# A nanobody against transcription elongation factor 1 homolog

The surface covered by this nanobody ran from exposed strands, through a loop, and onto a helix of the transcription elongation factor 1 homolog from Ustilaginomycotina. Acidic side chains lay scattered along it among aromatic and aliphatic ones. Every structure and binding outcome described here was predicted by computation, and none was measured.

Target sequence: MGKRKKSTRQPGAGKAKTPPLDTVFTCLFCNHDKAVSCKIDDKARIGYLSCKICGQKFSADTDTLSQPIDVYSYVDVAGQDA

Starting nanobody: QVQLVESGGGLVQPGGSLRLSCVASGFVDTSKYVDHIGWFRQAPGKEREGLSRILLKYAGATSYSDSVKGRFTISRDNAKNTVYLQMNSLKPEDTAVYYCARELKGYTRSGNIAYWGQGTQVTVSS

This is the structural model for those sequences.
């Protein structure tokens, strides 16, 4: 029982398991930690991604509910298929 | 084909709570898309409003519109392919038809695909 009591108060759901919203990510091209930043221009409804290490850049259309991780997710799905 | 079925709507008094469910089924290739399930609503004479969204990848990041932030909570049960909307502190202006949608977002809006449920009526009235 003790080994399963850590961090099991609200498994898979609940307020305690909501992670912070990240705007800095590991680059999927060069694998450097905290190298990719994602920013959203709410007025233009465009999200931008750039890696400060390898220089990779990406942009995608966004909406009022989009968050930086959504922009990062596009790179992840595109890179995973290659 | 993708199907979405909402449930849990009804009549509730102001200050009350409801929990909506959205059961998603069907297969579609999502490998080229950012895949979300979101909640929307539409009141008579108004445009459809996006309320909340949950990303179907990573830790399942959530987002909320300003109109419902702090009162509504989106959550997901992966084992049941079900997304919930917990609605607390309901007000008469929350009266609308509520829809869930599975949104497959491409990098441009022209590539987006959405699958909609039939909607469930929520009425907040004394």
């Amino acid at each position: 029982m003790g080994k399963r009591k850590k961090s099991t108060r609200q498994p898979g759901a609940g307020k305690a398991k909501t992670p912070p919203l990240d705007t800095v990510f590991t680059c999927l091209f060069c694998n450097h930690d905290k190298a990719v930043s994602c920013k959203i221009d709410d007025k233009a409804r465009i999200g931008y991604l750039s890696c400060k290490i390898c220089g990779q850049k990406f942009s995608a259309d966004t909406d009022t509910l989009s968050q930086p991780i959504d922009v990062y997710s596009y790179v992840d799905v595109a890179g995973q298929d290659a | 084909q993708v199907q979405l079925v909402e449930s849990g709507g009804g009549l509730v008094q102001p200050g009350g709570s409801l929990r909506l469910s959205c059961v998603a089924s069907g297969f579609v290739d999502t490998s080229k898309y950012v895949d979300h399930i979101g909640w929307f609503r539409q009141a008579p004479g108004k445009e459809r409003e996006g309320l909340s969204r949950i990303l179907l990848k990573y830790a399942g990041a959530t987002s909320y519109s300003d109109s419902v932030k702090g009162r509504f909570t989106i959550s997901r049960d992966n084992a049941k392919n079900t997304v919930y909307l917990q609605m607390n502190s309901l007000k008469p202006e929350d009266t609308a038809v509520y829809y869930c949608a599975r949104e497959l977002k491409g990098y441009t809006r022209s590539g987006n695909i959405a699958y909609w449920g039939q909607g469930t009526q929520v009425t907040v009235s004394s």

Residues are numbered sequentially along each chain, without an antibody numbering scheme. Each variant was made from the incumbent, the best design up to that point, and compared with it. Substitutions were carried forward only when a variant became the incumbent.

## CDR1 along the target helix

Y33I scored below the starting design. Binder Tyr33 had only grazed target Val77, and the isoleucine variant could not be placed on the target with confidence. So marginal a contact hardly explained the loss, although the ring may have helped to shape CDR1.

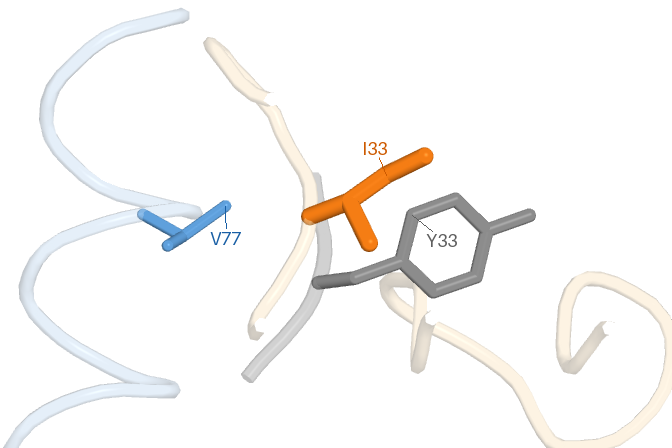
Y33I beside target Val77, with the old side chain gray, the new one orange and the target's residues blue. In every panel, a dashed line is a polar contact in that particular model; the text follows the consensus of the predictions, so the two can differ.

K32G left predicted binding about the same. The salt bridge from binder Lys32 to target Asp81 gave way to a hydrogen bond from the glycine backbone to the same residue. The charge pair therefore seemed dispensable, as salt bridges open to water often are.

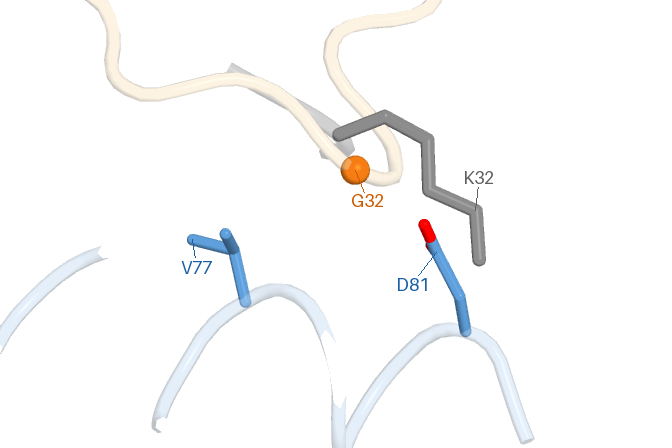
K32G with target Val77 and Asp81.

The H36N variant scored level with the incumbent. Binder His36 had formed a hydrogen bond with target Asp70, whereas asparagine found no lasting partner. Binder Leu55 came to rest against that aspartate, which may have offset the missing bond.

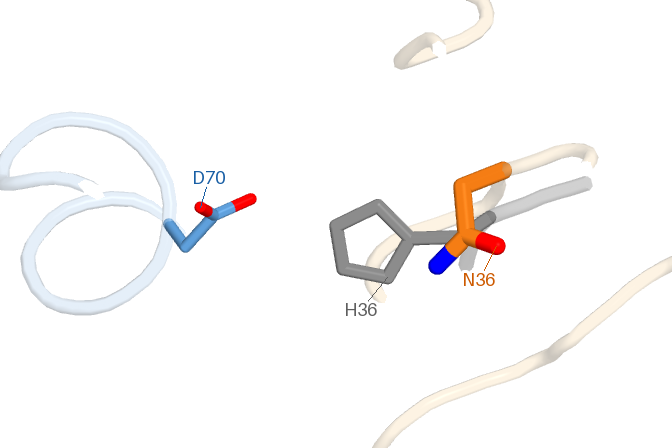
H36N near target Asp70.

## CDR2 and CDR3 across the loop, strands and helix

Combining Y33I with T62V gave a predicted loss. Binder Tyr33 had brushed target Val77, and the backbone of binder Thr62 had hydrogen-bonded to target Gln67, but the variant had no reliable binding geometry. Y33I had been unfavorable alone and could have accounted for the result, leaving the valine's effect unknown.

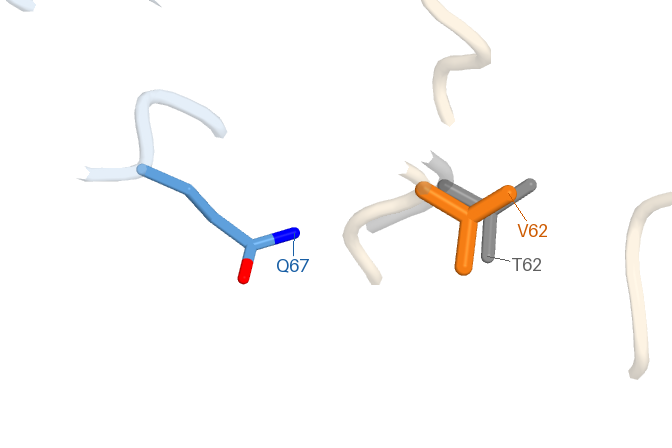
T62V beside target Gln67.

R109K, in CDR3, made no appreciable difference to predicted binding. Binder Arg109 had formed a salt bridge and a backbone hydrogen bond with target Asp61. It had also bonded to the backbones of target Arg45 and Thr62, while lying against the similarly charged Arg45 side chain. Lysine preserved the positive charge, but its contacts could not be assigned with confidence.

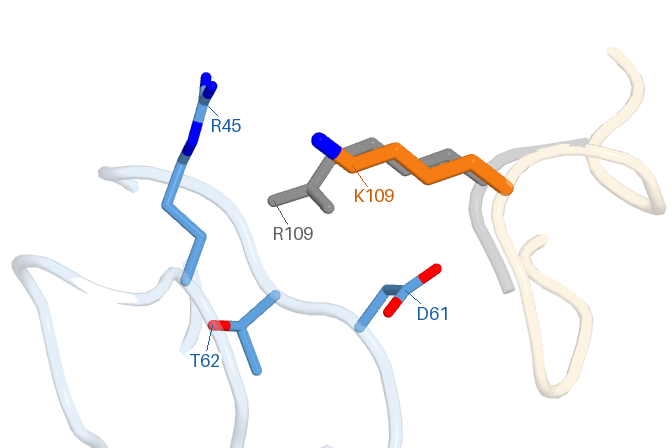
R109K among target Arg45, Asp61 and Thr62.

R53F was predicted to weaken binding. In CDR2, Arg53 had paired with target Asp63 and leaned on target Leu65. Phenylalanine offered a nonpolar surface but no charge to answer the aspartate. That was a plausible cause of the loss, though the variant's position on the target was uncertain.

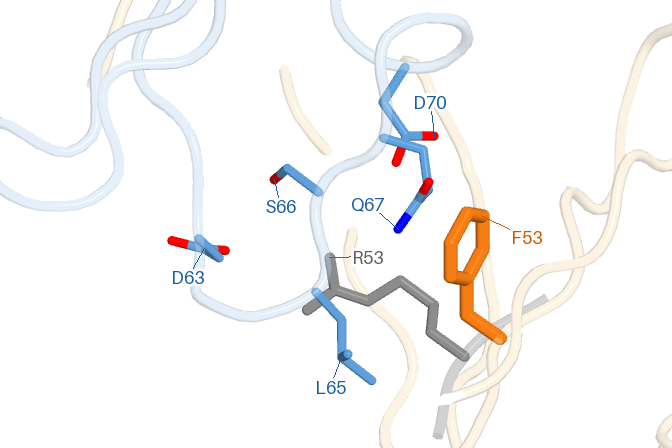
R53F with target Asp63, Leu65, Ser66, Gln67 and Asp70.

With Y58G, the design fell below the incumbent. Binder Tyr58 had lain across Ile69, Ser73 and Asp76 of the target helix and hydrogen-bonded to the aspartate. No dependable arrangement emerged for the variant, but glycine could supply neither ring nor hydroxyl, and it may also have loosened CDR2.

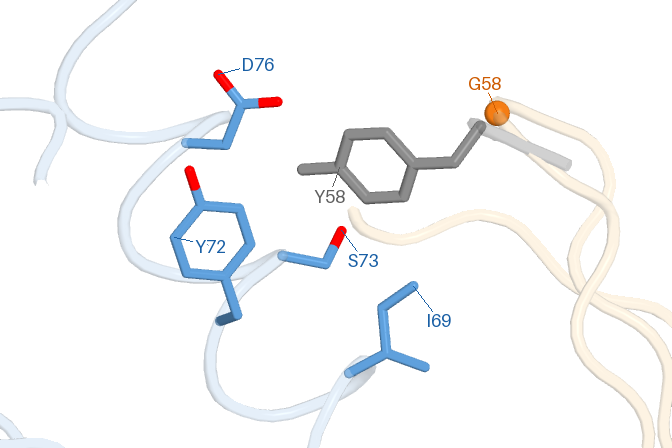
Y58G laid onto the earlier design's pose, with target Ile69, Tyr72, Ser73 and Asp76.

T62L produced neither a predicted gain nor a loss. Binder Thr62 had reached target Gln67 through its backbone, an interaction that leucine could in principle retain. The modelled complex was too uncertain to show whether it did, and the starting design remained the incumbent.

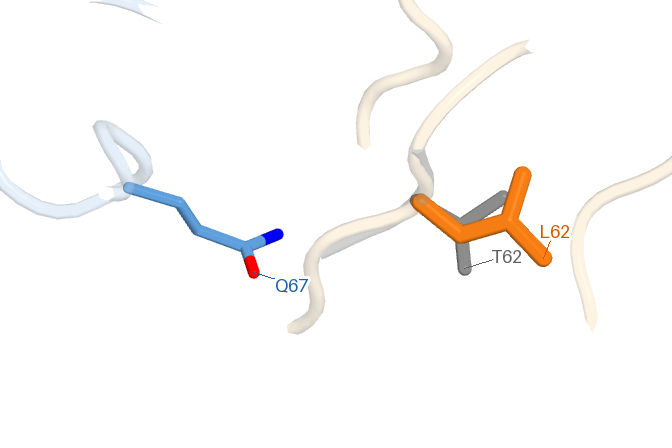
T62L next to target Gln67.

## The helix face around target Tyr74

G106T brought a large predicted gain, and this variant became the incumbent. The backbone of binder Gly106 had hydrogen-bonded to target Tyr74, which the threonine only skimmed, so the local contact did not explain the result. Elsewhere, binder Arg53 gained a hydrogen bond to target Ser66 and a salt bridge to target Asp70. Like-charge encounters disappeared between binder Glu103 and target Asp63 and between binder Arg109 and target Arg45, although binder Tyr107 lost its backbone bond to target Asp61. Threonine allows far fewer backbone conformations than glycine, and it may have settled CDR3 into a shape that suited the wider interface.

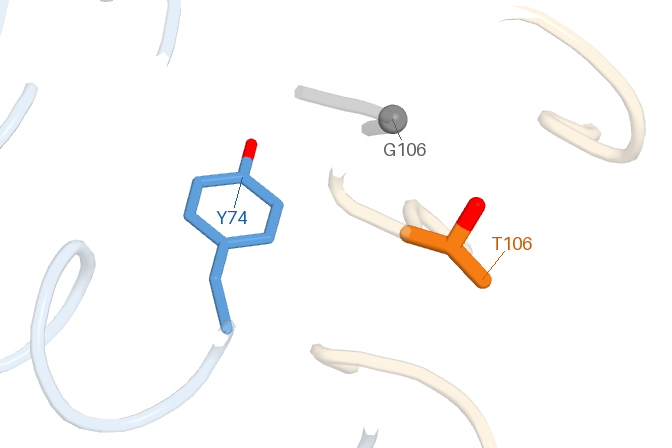
G106T beside target Tyr74.

V34Y scored far below the new incumbent. Binder Val34 had nestled against target Ser73 and Tyr74, and with tyrosine there the nanobody found no convincing placement. The ring was probably too large for a position so close to the helix.

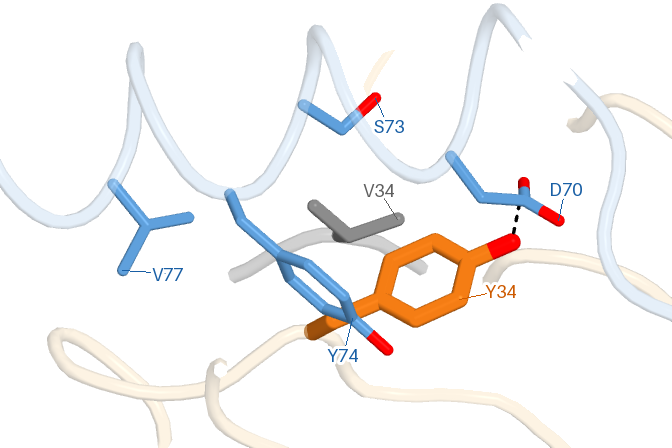
V34Y facing target Asp70, Ser73, Tyr74 and Val77.

A predicted loss followed from Y58S. In this incumbent, binder Tyr58 covered target Ile69, Tyr72 and Ser73 and hydrogen-bonded to Asp76, whereas serine made no persistent contact. Binder His36 and Arg53 also let go of target Asp70, and Arg53 of target Ser66, while CDR3 regained bonds to target Asp61 and Thr62. Together with the glycine result, this suggested that the position needed the reach and surface of a large side chain.

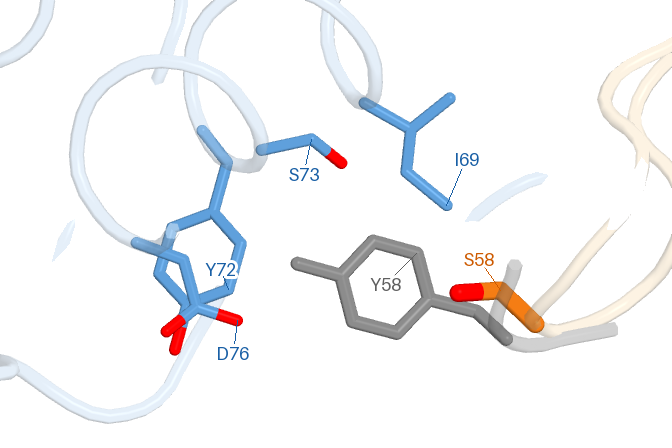
Y58S with target Ile69, Tyr72, Ser73 and Asp76.

V34F was predicted to weaken binding greatly. The fit of binder Val34 against target Ser73 and Tyr74 again gave way to a poorly defined complex. Because phenylalanine and tyrosine fared alike, their shared bulk was a likelier cause than the tyrosine hydroxyl.

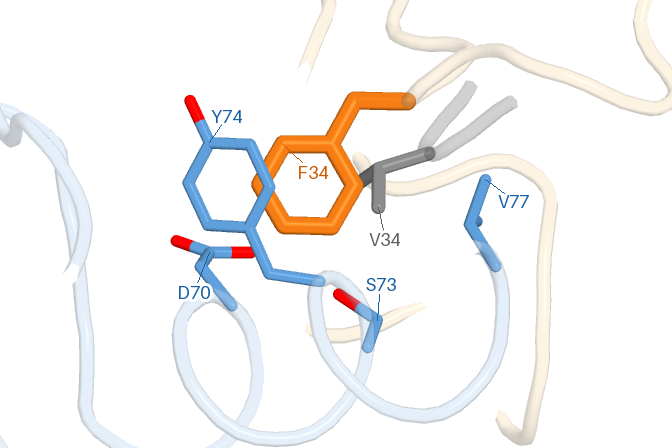
V34F facing target Asp70, Ser73, Tyr74 and Val77.

The K32L variant scored below the incumbent. Binder Lys32 by then simply rested against target Asp81, and leucine touched both that residue and Gln80, while binder Arg53 lost its salt bridge to target Asp70. Glycine had been tolerated here in the starting design, so the cost may have come from setting a hydrophobic group among polar residues more than from removing the lysine.

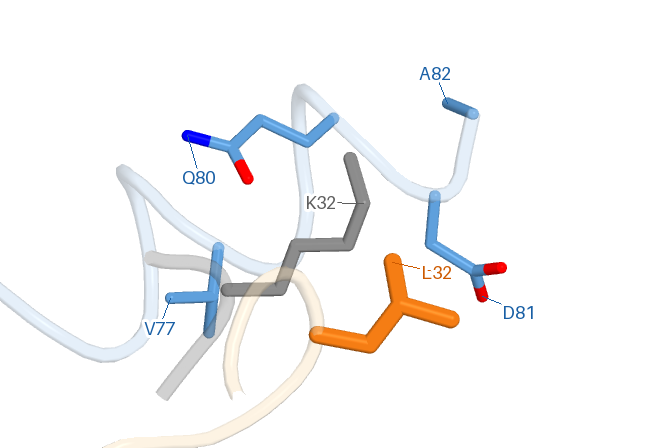
K32L near target Val77, Gln80, Asp81 and Ala82.

H36Y was predicted to strengthen binding and joined G106T in the incumbent. Binder Tyr36 kept the hydrogen bond that histidine had made to target Asp70 and also pressed against that residue. Binder Tyr107 and Arg109 recovered backbone bonds to target Asp61, although some packing on target Ile69, Tyr72 and Asp81 was lost. Since asparagine had given up the hydrogen bond at no evident cost, the gain plausibly came from tyrosine's fuller fit or the accompanying CDR3 bonds.

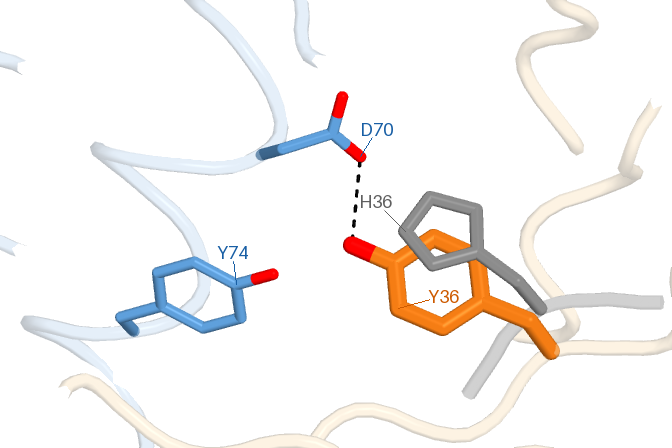
H36Y with target Asp70 and Tyr74.

## The strand at target Asp61 and the neighboring acids

Together, I37L and T108H scored above the incumbent, and both were carried forward. Neither isoleucine nor leucine at binder position 37 held a contact with the target, and His108, like the threonine before it, only brushed target Asp61. Binder Tyr36 gained a hydrogen bond to target Tyr74 and binder Leu55 returned to target Ile69, while binder Arg53 lost its bond to target Ser66. The benefit appeared indirect and could not be assigned to either substitution.

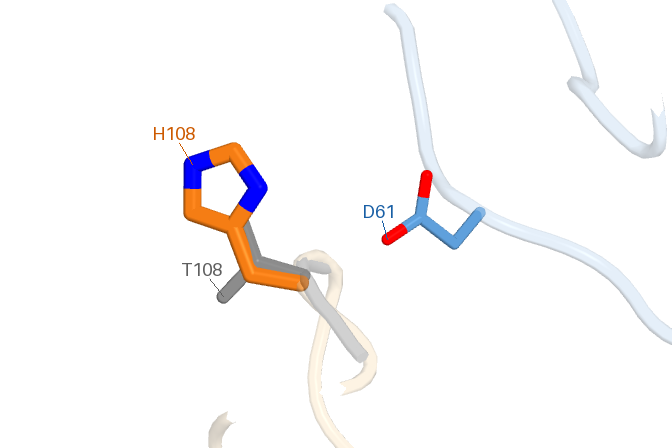
T108H beside target Asp61.

R109Y scored on a par with the incumbent and was not retained. Binder Tyr109 lacked the arginine's salt bridge to target Asp61 and its bond to the backbone of target Thr62, but it still lay against Asp61 and bonded to it through the main chain. Binder Lys57 also gained packing against target Asp76. As with lysine, the outcome suggested that arginine's particular side chain mattered little here.

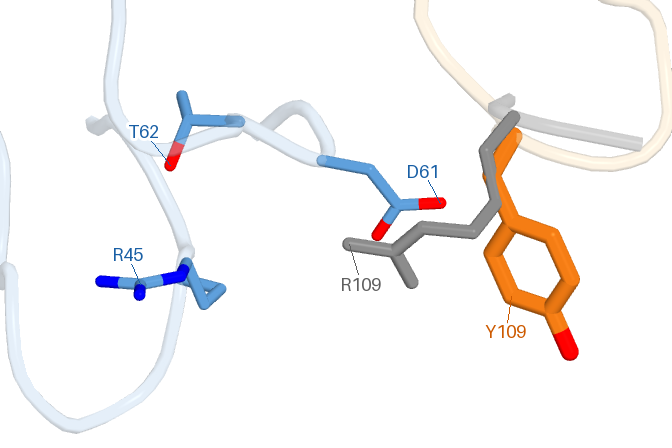
R109Y among target Arg45, Asp61 and Thr62.

Pairing Y36E with R53Y caused a large predicted loss. Binder Tyr36 had bonded to target Asp70 and Tyr74, and binder Arg53 had engaged target Asp63 and Leu65. The variant could not be positioned reliably. Adding a negative charge and removing a positive one probably suited this acidic patch poorly, but the share of each substitution was unresolved.

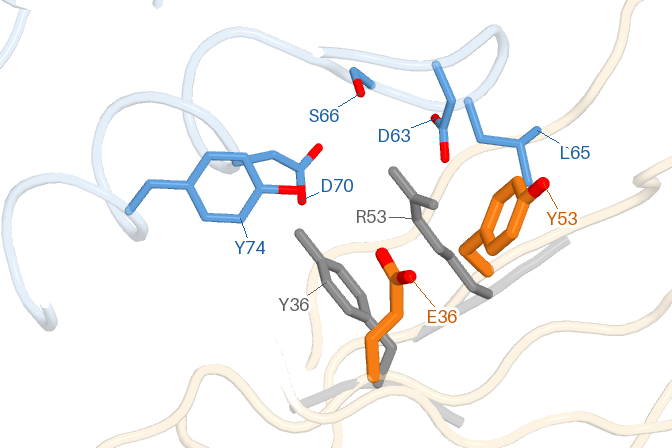
R53Y and Y36E laid onto the earlier design's pose, with target Asp63, Leu65, Ser66, Asp70 and Tyr74.

## The interface as a whole

The best design carried H36Y, I37L, G106T and T108H. It scored far above the start, and its interface was predicted with moderate confidence.

Final nanobody: QVQLVESGGGLVQPGGSLRLSCVASGFVDTSKYVDYLGWFRQAPGKEREGLSRILLKYAGATSYSDSVKGRFTISRDNAKNTVYLQMNSLKPEDTAVYYCARELKTYHRSGNIAYWGQGTQVTVSS

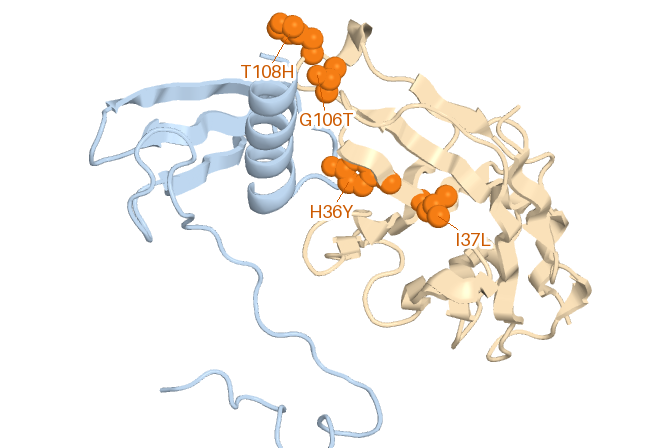
The final complex, with the target pale blue, the binder pale orange and the side chains that differ from the start as orange spheres.

Against the target helix, the predictions favored side chains sized to their sites: a compact valine at binder position 34, and tyrosines at 36 and 58 that combined packing with hydrogen bonds to target Asp70 and Asp76, respectively. They favored a positive Arg53 opposite target Asp63. Binder Lys57 and Lys105 also paired with target acids, and binder Tyr107 lay along the target strand, though these were never varied. Threonine was strongly preferred to glycine at binder position 106, and tyrosine was preferred to isoleucine at 33, despite little direct contact at either.

Binder positions 62 and 109, which bonded through their backbones, tolerated the single substitutions tried. The predictions argued against aromatic bulk at binder position 34, small residues at 58, leucine at 32, and changes that made the binder more negative opposite target Asp63 and Asp70.